# Residue changes in a minibinder against a Rickettsia TfoX/Sxy family protein

The starting design is a 91-residue minibinder set against a TfoX/Sxy family protein from Rickettsia, or possibly one domain of it. All structures and outcomes here are computed, and no binding has been measured.

Target sequence: MFGGYGIYKGGVMIGIIKSNELYFKSDLSTYEYFQSFGSEPFVYQSKGKLVTLSYWKVLSEIMEDQELLGKWFKLALNAAINSQKKK

Starting design: ERVIKIFLSLFPPLVSDVDPEEVERILFRLAKSGGSNIVSISFSRDEDGNLYLYVYLVKNGRIRRKRERIPDDASEEEVQEIAEKLIEKLQ

Predicted starting complex, target first:
Amino acid sequence: MFGGYGIYKGGVMIGIIKSNELYFKSDLSTYEYFQSFGSEPFVYQSKGKLVTLSYWKVLSEIMEDQELLGKWFKLALNAAINSQKKK
Amino acid sequence: ERVIKIFLSLFPPLVSDVDPEEVERILFRLAKSGGSNIVSISFSRDEDGNLYLYVYLVKNGRIRRKRERIPDDASEEEVQEIAEKLIEKLQ
């Protein structure tokens, strides 16, 4: 189903790489920030339905700005940690 | 360690058109932005159909990678052990 690479830090998956694009993990506290840059979540088709993952494209303008990329990275790490909470 | 086990359970075969050099370029930009201690794991087949496990480590501003051939009939546990070995060698 996935056709890409997983990226991990501290034992959690923080992003994916698909078609030479990086996507960072989001949660309820971060997705509006990612969206404010015009980013979109990763979407794929499964069994004729669209499935949206909580991973948002890191746009080229973000990839080229070390400070912004670092901030997105930290937000993704926090989102991934929060999503990995055990019962 | 635990993340590797989760990743391997979602383990589709990767086709040979996955480009490890593009992964390195993305990881390089992350490293320049202060990212460190990042592990990236993927599978790739070569032109002869051999399956390889690639592991990348971003540490101290450097990207190092290693690969190892995986038997076609390897169990999830065998693949996990190979991945852990590669991570250890990269550190």
């Amino acid at each position: 189903m996935f056709g890409g690479y997983g990226i991990y830090k501290g034992g959690v998956m923080i992003g994916i790489i698909k078609s030479n694009e990086l996507y960072f993990k989001s949660d309820l506290s971060t997705y509006e920030y990612f969206q404010s840059f015009g980013s979109e979540p990763f979407v794929y088709q499964s069994k004729g339905k669209l499935v949206t993952l909580s991973y948002w494209k890191v746009l080229s303008e973000i990839m080229e700005d070390q400070e912004l990329l670092g901030k997105w990275f930290k937000l993704a790490l926090n989102a991934a940690i929060n999503s990995q909470k055990k019962k | 360690e635990r993340v590797i086990k989760i990743f391997l359970s979602l383990f589709p075969p990767l086709v040979s058109d996955v480009d490890p050099e593009e992964v390195e370029r993305i990881l390089f930009r992350l490293a320049k932005s202060g990212g460190s201690n990042i592990v990236s794991i993927s599978f790739s087949r070569d032109e002869d159909g051999n399956l390889y496990l690639y592991v990348y480590l971003v540490k101290n501003g450097r990207i190092r990678r290693k690969r190892e051939r995986i038997p076609d009939d390897a169990s999830e546990e065998e693949v996990q052990e190979i991945a852990e070995k590669l991570i250890e060698k990269l550190q």

In the starting model, the binder's first strand pairs with a target strand, V39 and I41 making backbone hydrogen bonds to target Y8 and G6. The binder's second helix lays I26 and L30 against a hydrophobic patch formed by target I17, L22, F24, M63 and L69. Each trial changes the running best and is compared with it. Residues are the binder's unless marked as the target's.

## Trial 1: L30N and S42L

The changes are L to N at position 30, where leucine meets target L22, F24 and L69, and S to L at position 42, a first-strand site against target Y5. The variant is expected to be a much weaker binder and is dropped. It cannot be placed reliably on the target. A polar amide among hydrophobic residues, crowding near target Y5, or both could be responsible.

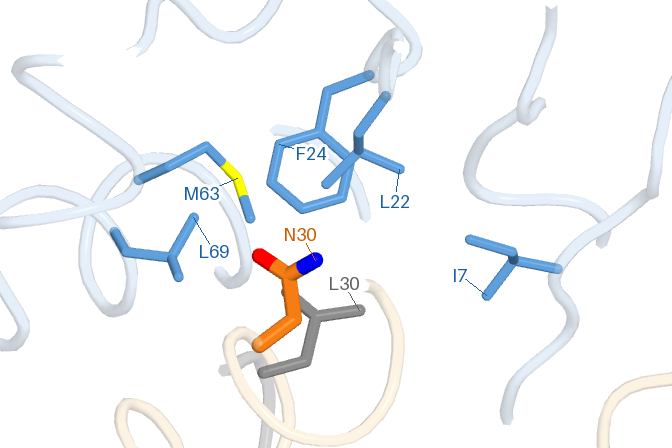
L30N, laid onto the earlier pose, is shown with target L22, F24 and L69 (old side chain gray, new one orange, target residues blue). Each close-up shows one of several predicted models, with close polar atoms joined by dashes; only those that persist from model to model count as bonds in the text.

## Trial 2: I38A

The change is I to A at position 38, a first-strand residue resting against target F73. It is expected to reduce affinity sharply and is not kept. The model again finds no dependable placement, suggesting that the strand needs hydrophobic bulk here as an anchor.

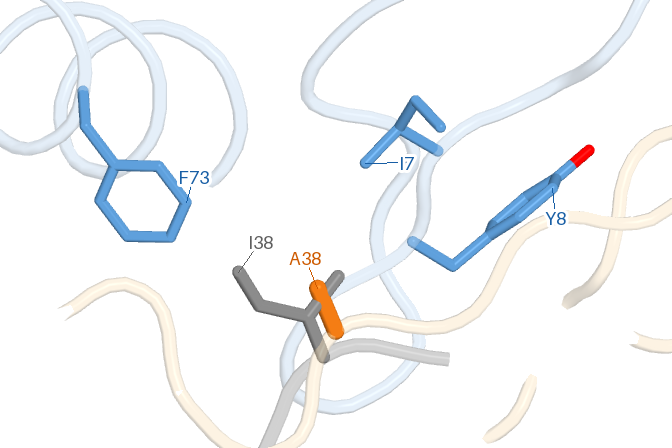
I38A is shown with target I7, Y8 and F73.

## Trial 3: V3T

In the first helix, V to T at position 3 replaces a residue that only grazes target G11. The result is a better predicted binder and becomes the running best. Threonine makes the same faint contact, while F11 now reaches target M13. The contacts at position 3 do not explain the gain.

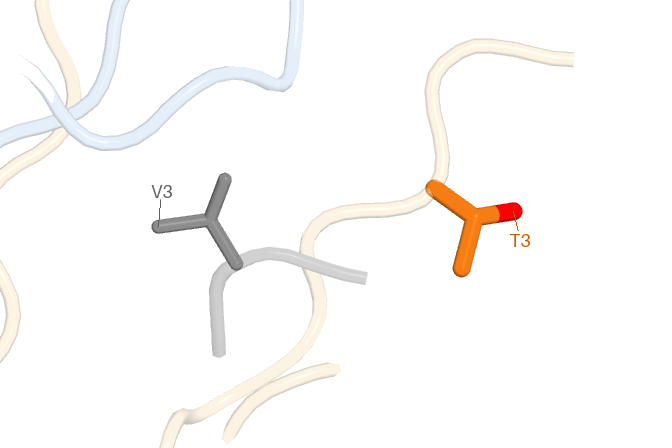
V3T is shown with the old binder laid onto the new pose and no target residue close enough to draw.

## Trial 4: P13I

P to I at position 13 replaces a first-helix proline that brushes target M1. Predicted affinity is about unchanged, so the running best stands. Isoleucine reaches target F42 and Y44, and residues 6 to 8 engage target Y5, but F11 leaves target M13 and V18 leaves target Y5. The gains and losses may cancel.

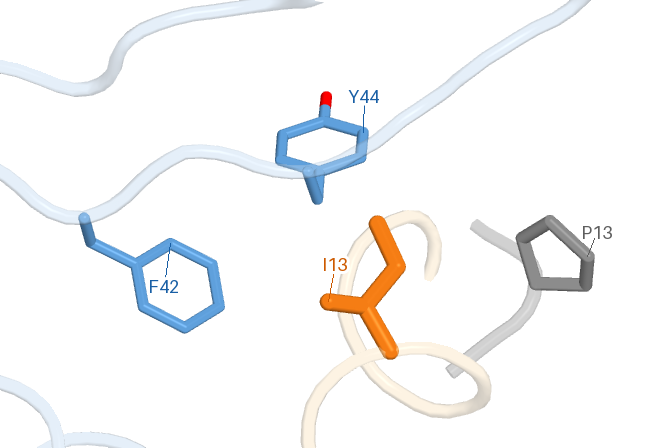
P13I is shown with target F42 and Y44, the old binder laid onto the new pose.

## Trial 5: P13I and Y54E

This trial pairs P to I at position 13, near target M1, with Y to E at position 54, a second-strand site lacking consistent target contact. The pair is expected to reduce affinity and is dropped. E54 hydrogen-bonds to target Y5, but I13 makes no lasting contact and K5 loses its backbone bond to target Y8. Since P13I alone is neutral, the glutamate is the likelier cause, perhaps by unsettling the binder's sheet.

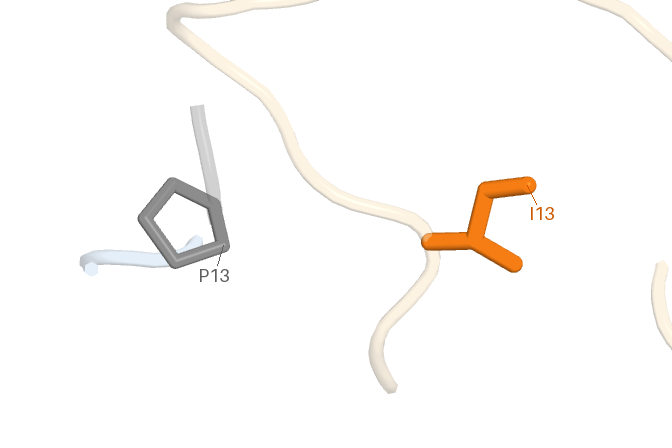
P13I is shown with the old binder laid onto the new pose and no target residue near enough to draw.

## Trial 6: N37E

N to E at position 37 alters a first-strand residue that skims target Y8, K9 and G10. The variant is expected to bind about as well and is not adopted. Its contacts stay marginal, so the acid apparently forms no useful salt bridge with target K9.

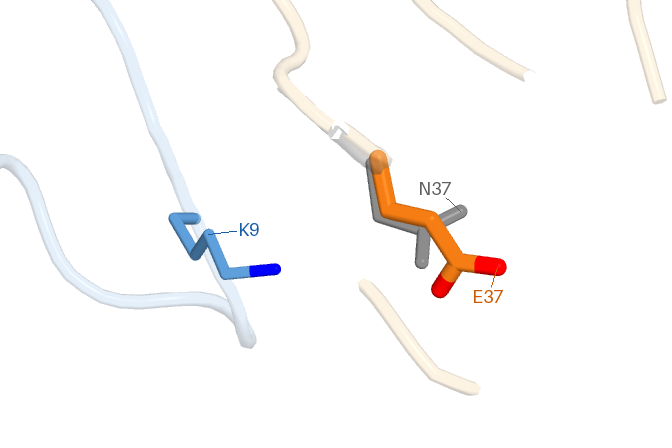
N37E is shown with target K9.

## Trial 7: I6E and S42A

The changes are I to E at position 6, in the first helix and lightly touching target Y8, and S to A at position 42, against target Y5. This is a poorer predicted binder and is set aside. A42 retains its contact, while E6 only grazes target Y55 and Q84. T3 takes over contact with target Y8 from I4 and K5, suggesting a slipped helix, but neither change can be singled out.

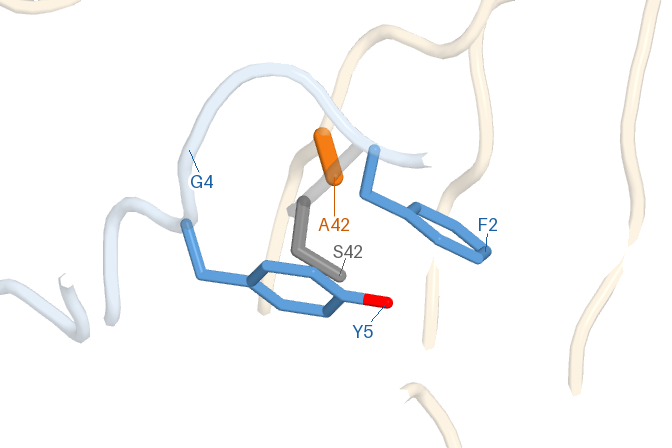
S42A is shown with target F2, G4 and Y5.

## Trial 8: I6E and P13I

I to E at position 6 is combined with P to I at position 13, replacing residues that lightly touch target Y8 and M1, respectively. The variant is expected to be a stronger binder, and both changes enter the running best.

The pose shifts. E6 lies against target M13 and hydrogen-bonds to target Y55, while I13 meets target Y44 and bonds through its backbone to target K18. F7 settles over target G4, Y5 and G6, and the earlier contacts of I4, K5 and F11 are lost. Because P13I alone is neutral and I6E brings no gain alongside S42A, the two changes may cooperate to reseat the first helix.

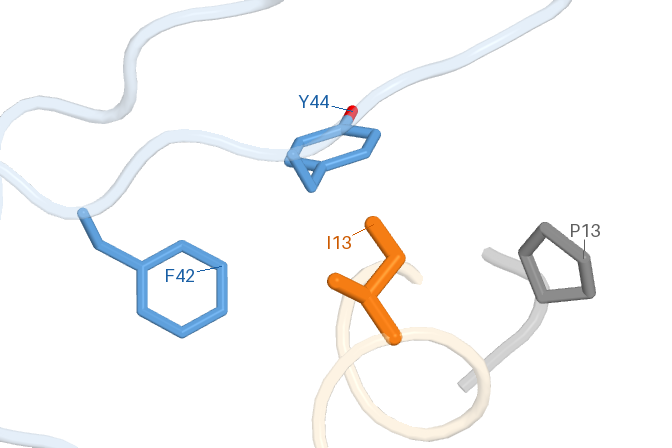
P13I is shown with target F42 and Y44, the old binder laid onto the new pose.

## Trial 9: I38L and I41A

The first strand receives I to L at position 38, against target F73, and I to A at position 41, which pairs with target G6 and contacts target Y8. Together they are expected to reduce affinity greatly, and neither is kept. L38 touches target K9 and F73, while A41 keeps the backbone bond but loses target Y8. F11, S16 and D17 also lose contacts. Both replaced residues are β-branched, a shape that favors strands, so either change could loosen the pairing.

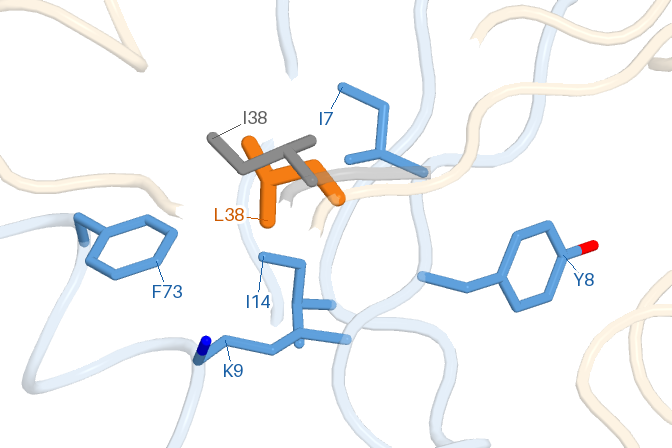
I38L is shown with target Y8, K9 and F73.

## Trial 10: R2Q and S40A

The changes are R to Q at position 2, which grazes target G11 from the first helix, and S to A at position 40, a strand residue hydrogen-bonded to the backbone of target G6. The pair is expected to enhance affinity and is carried forward. Q2 has no persistent contact, A40 only brushes target Y5, G6 and I7, and V15 gains target F2. The serine's bond appears dispensable, but the source of the gain is unclear.

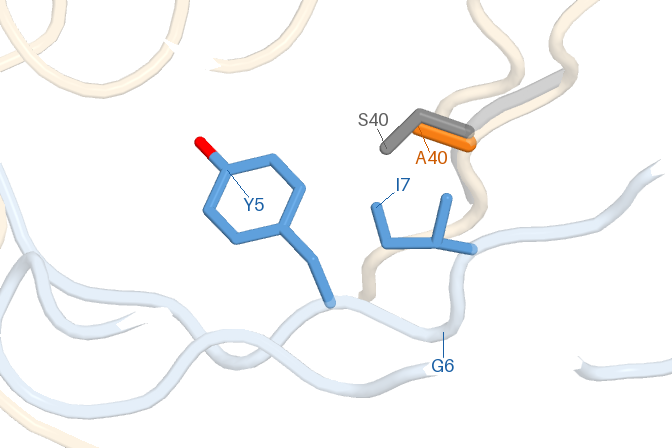
S40A is shown with target Y5, G6 and I7.

## Trial 11: E6Y and S16T

E to Y at position 6 replaces the glutamate that meets target M13 and bonds to target Y55. S to T at position 16 replaces a loop serine bonded to the backbones of target G3 and S19. The variant is a much poorer predicted binder and is dropped. Y6 keeps the packing without the hydrogen bond, and T16 makes only faint contacts. Neighboring backbone bonds to target K18 and M1 also disappear. Threonine's extra methyl may distort the loop, though E6Y could contribute too.

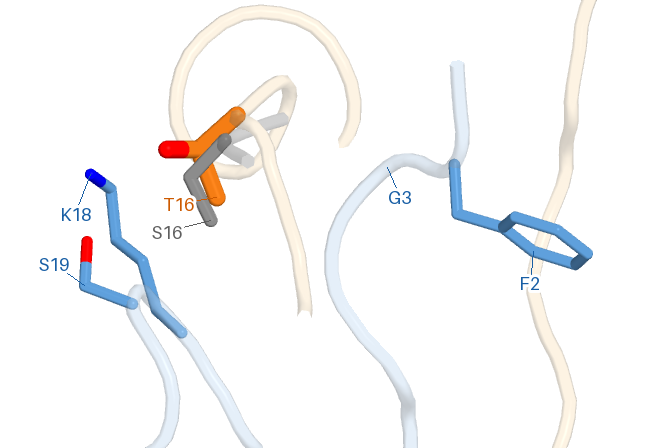
S16T is shown with target F2, G3, K18 and S19.

## Trial 12: S16A and K32R

S to A at position 16, the loop site bonded to target G3 and S19, accompanies K to R at position 32, a second-helix site against target Q66. A much weaker binder is expected, so the running best stands. A16 loses the serine's bonds, and I13 loses its bond to target K18. R32 keeps a backbone bond to target Q66 without the packing. The loop looks more disturbed, but this trial cannot separate the changes.

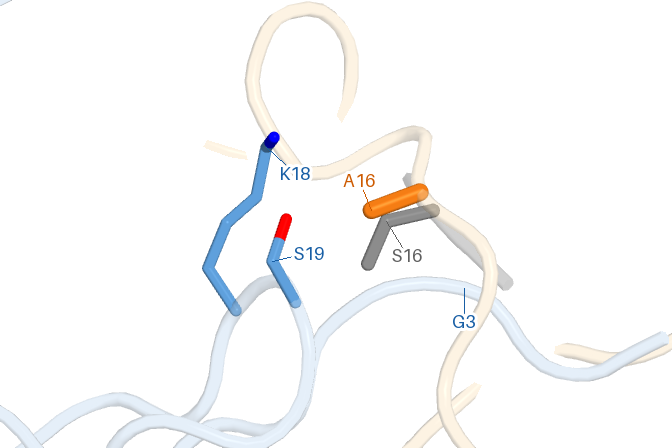
S16A is shown with target G3, K18 and S19.

## Trial 13: S16A

S to A at position 16 is now made alone, at the same site beside target G3 and S19. It is expected to reduce affinity sharply and is discarded. A16 merely brushes target M1, F2 and G3, and F11, I13 and L14 again lose contacts. This change is enough to account for trial 12. Given the threonine variant as well, the loop probably needs a hydroxyl on a small, unbranched side chain.

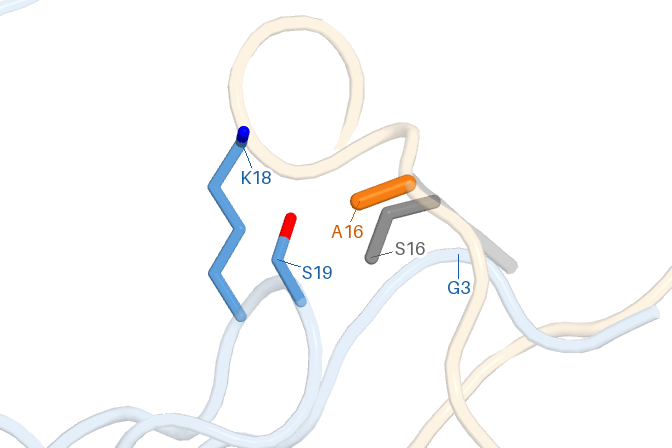
S16A, as a single change, is shown with target G3, K18 and S19.

## Trial 14: E22Y and N37F

The changes are E to Y at position 22, in the second helix against target N20, and N to F at position 37, which skims target Y8 and K9. The outcome is a far poorer predicted binder, and both are dropped. Y22 adds contacts with target I17 and E21 and bonds to the backbones of target N20 and L22, while F37 stays peripheral. However, S16, V18 and P20 lose contacts with target S19 and M1. The tyrosine may displace the loop, although its effect is not isolated.

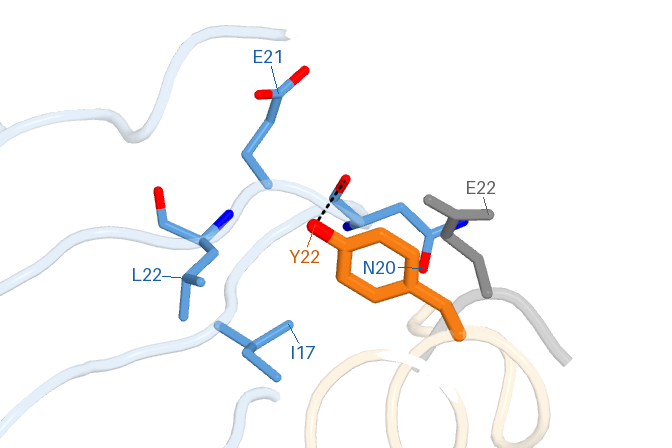
E22Y is shown with target I17, N20, E21 and L22.

## Trial 15: S44V

S to V at position 44 replaces a first-strand residue in faint contact with target F2. The variant is expected to be a much weaker binder and is not kept. Valine makes no consistent target contact, and F11, L14 and V15 lose target G4, F42 and F2, respectively. The effect seems indirect, perhaps through the way the strand supports the first helix and loop.

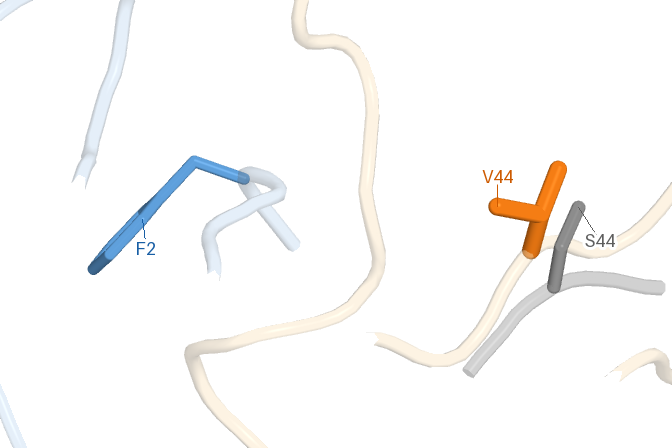
S44V is shown with target F2.

## Trial 16: S33A

In the second helix, S to A at position 33 replaces a serine that hydrogen-bonds to target Q66 and rests against target L69. Enhanced affinity is expected, and the variant becomes the running best. A33 keeps the contact with target L69 and bonds to target Q66 through its backbone. Alanine favors helices and suits a leucine neighbor, which may outweigh the lost hydroxyl.

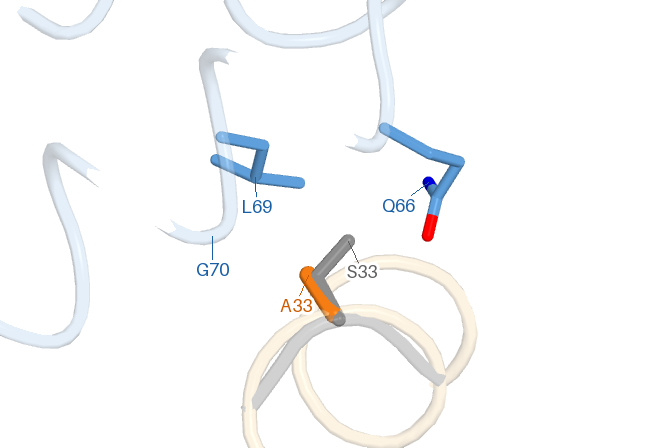
S33A is shown with target Q66, L69 and G70.

## Trial 17: I26F

I to F at position 26 replaces the second-helix residue that contacts target I17, L22 and M63. This is a much poorer predicted binder and is dropped. The ring keeps those contacts and adds target N20, but S16 loses its bonds to target G3 and F11 leaves target G4. The larger side chain probably nudges the binder away from its fit at the loop.

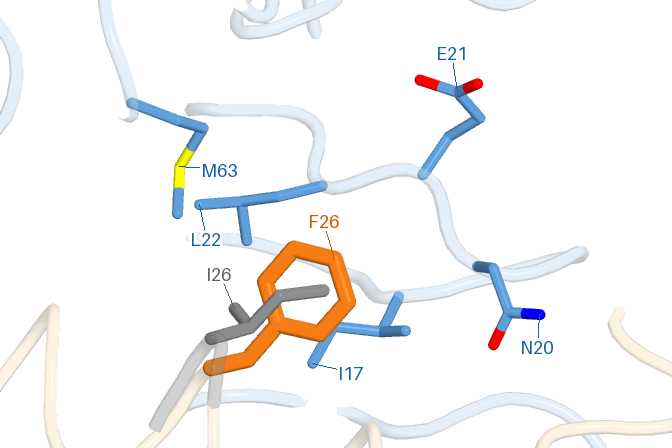
I26F is shown with target I17, N20, L22 and M63.

## The final design

The best design overall comes from trial 16 and carries R2Q, V3T, I6E, P13I, S33A and S40A. It is expected to be a much stronger binder than the starting design, and its interface is modelled with confidence.

Final design: EQTIKEFLSLFPILVSDVDPEEVERILFRLAKAGGSNIVAISFSRDEDGNLYLYVYLVKNGRIRRKRERIPDDASEEEVQEIAEKLIEKLQ

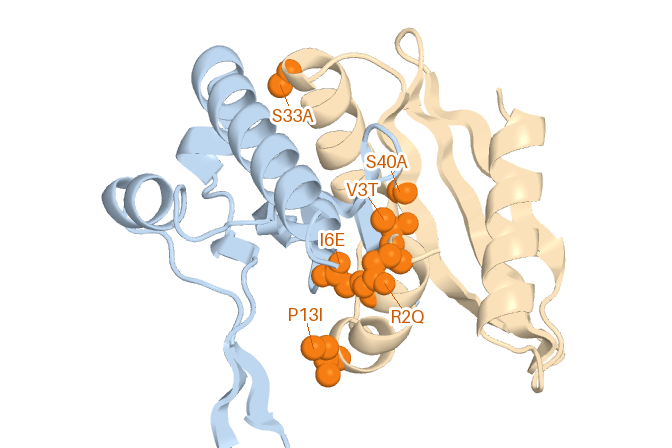
The whole final complex is shown with the target pale blue, the binder pale orange and the side chains that differ from the start as orange spheres.

## What the predictions favor

The predictions favor a strand that pairs with target G6 and Y8 through V39 and I41, with a bulky hydrophobic residue at position 38 against target F73. On the second helix, they favor aliphatic residues at positions 26 and 30 for the patch around target L22, and alanine at 33 beside target L69. On the first helix, they favor E6 and I13 together, reaching target Y55 and Y44, with F7 over target G4 to G6. In the loop, they favor serine at 16, bonded to target G3 and S19.

The single changes to avoid are alanine at 16 or 38, phenylalanine at 26 and valine at 44. Asparagine at 30, alanine at 41, threonine at 16, tyrosine at 22 and glutamate at 54 are also suspect, though tested only in pairs. Extra local contacts tend not to improve predicted affinity when they come at the cost of the loop's hydrogen bonds.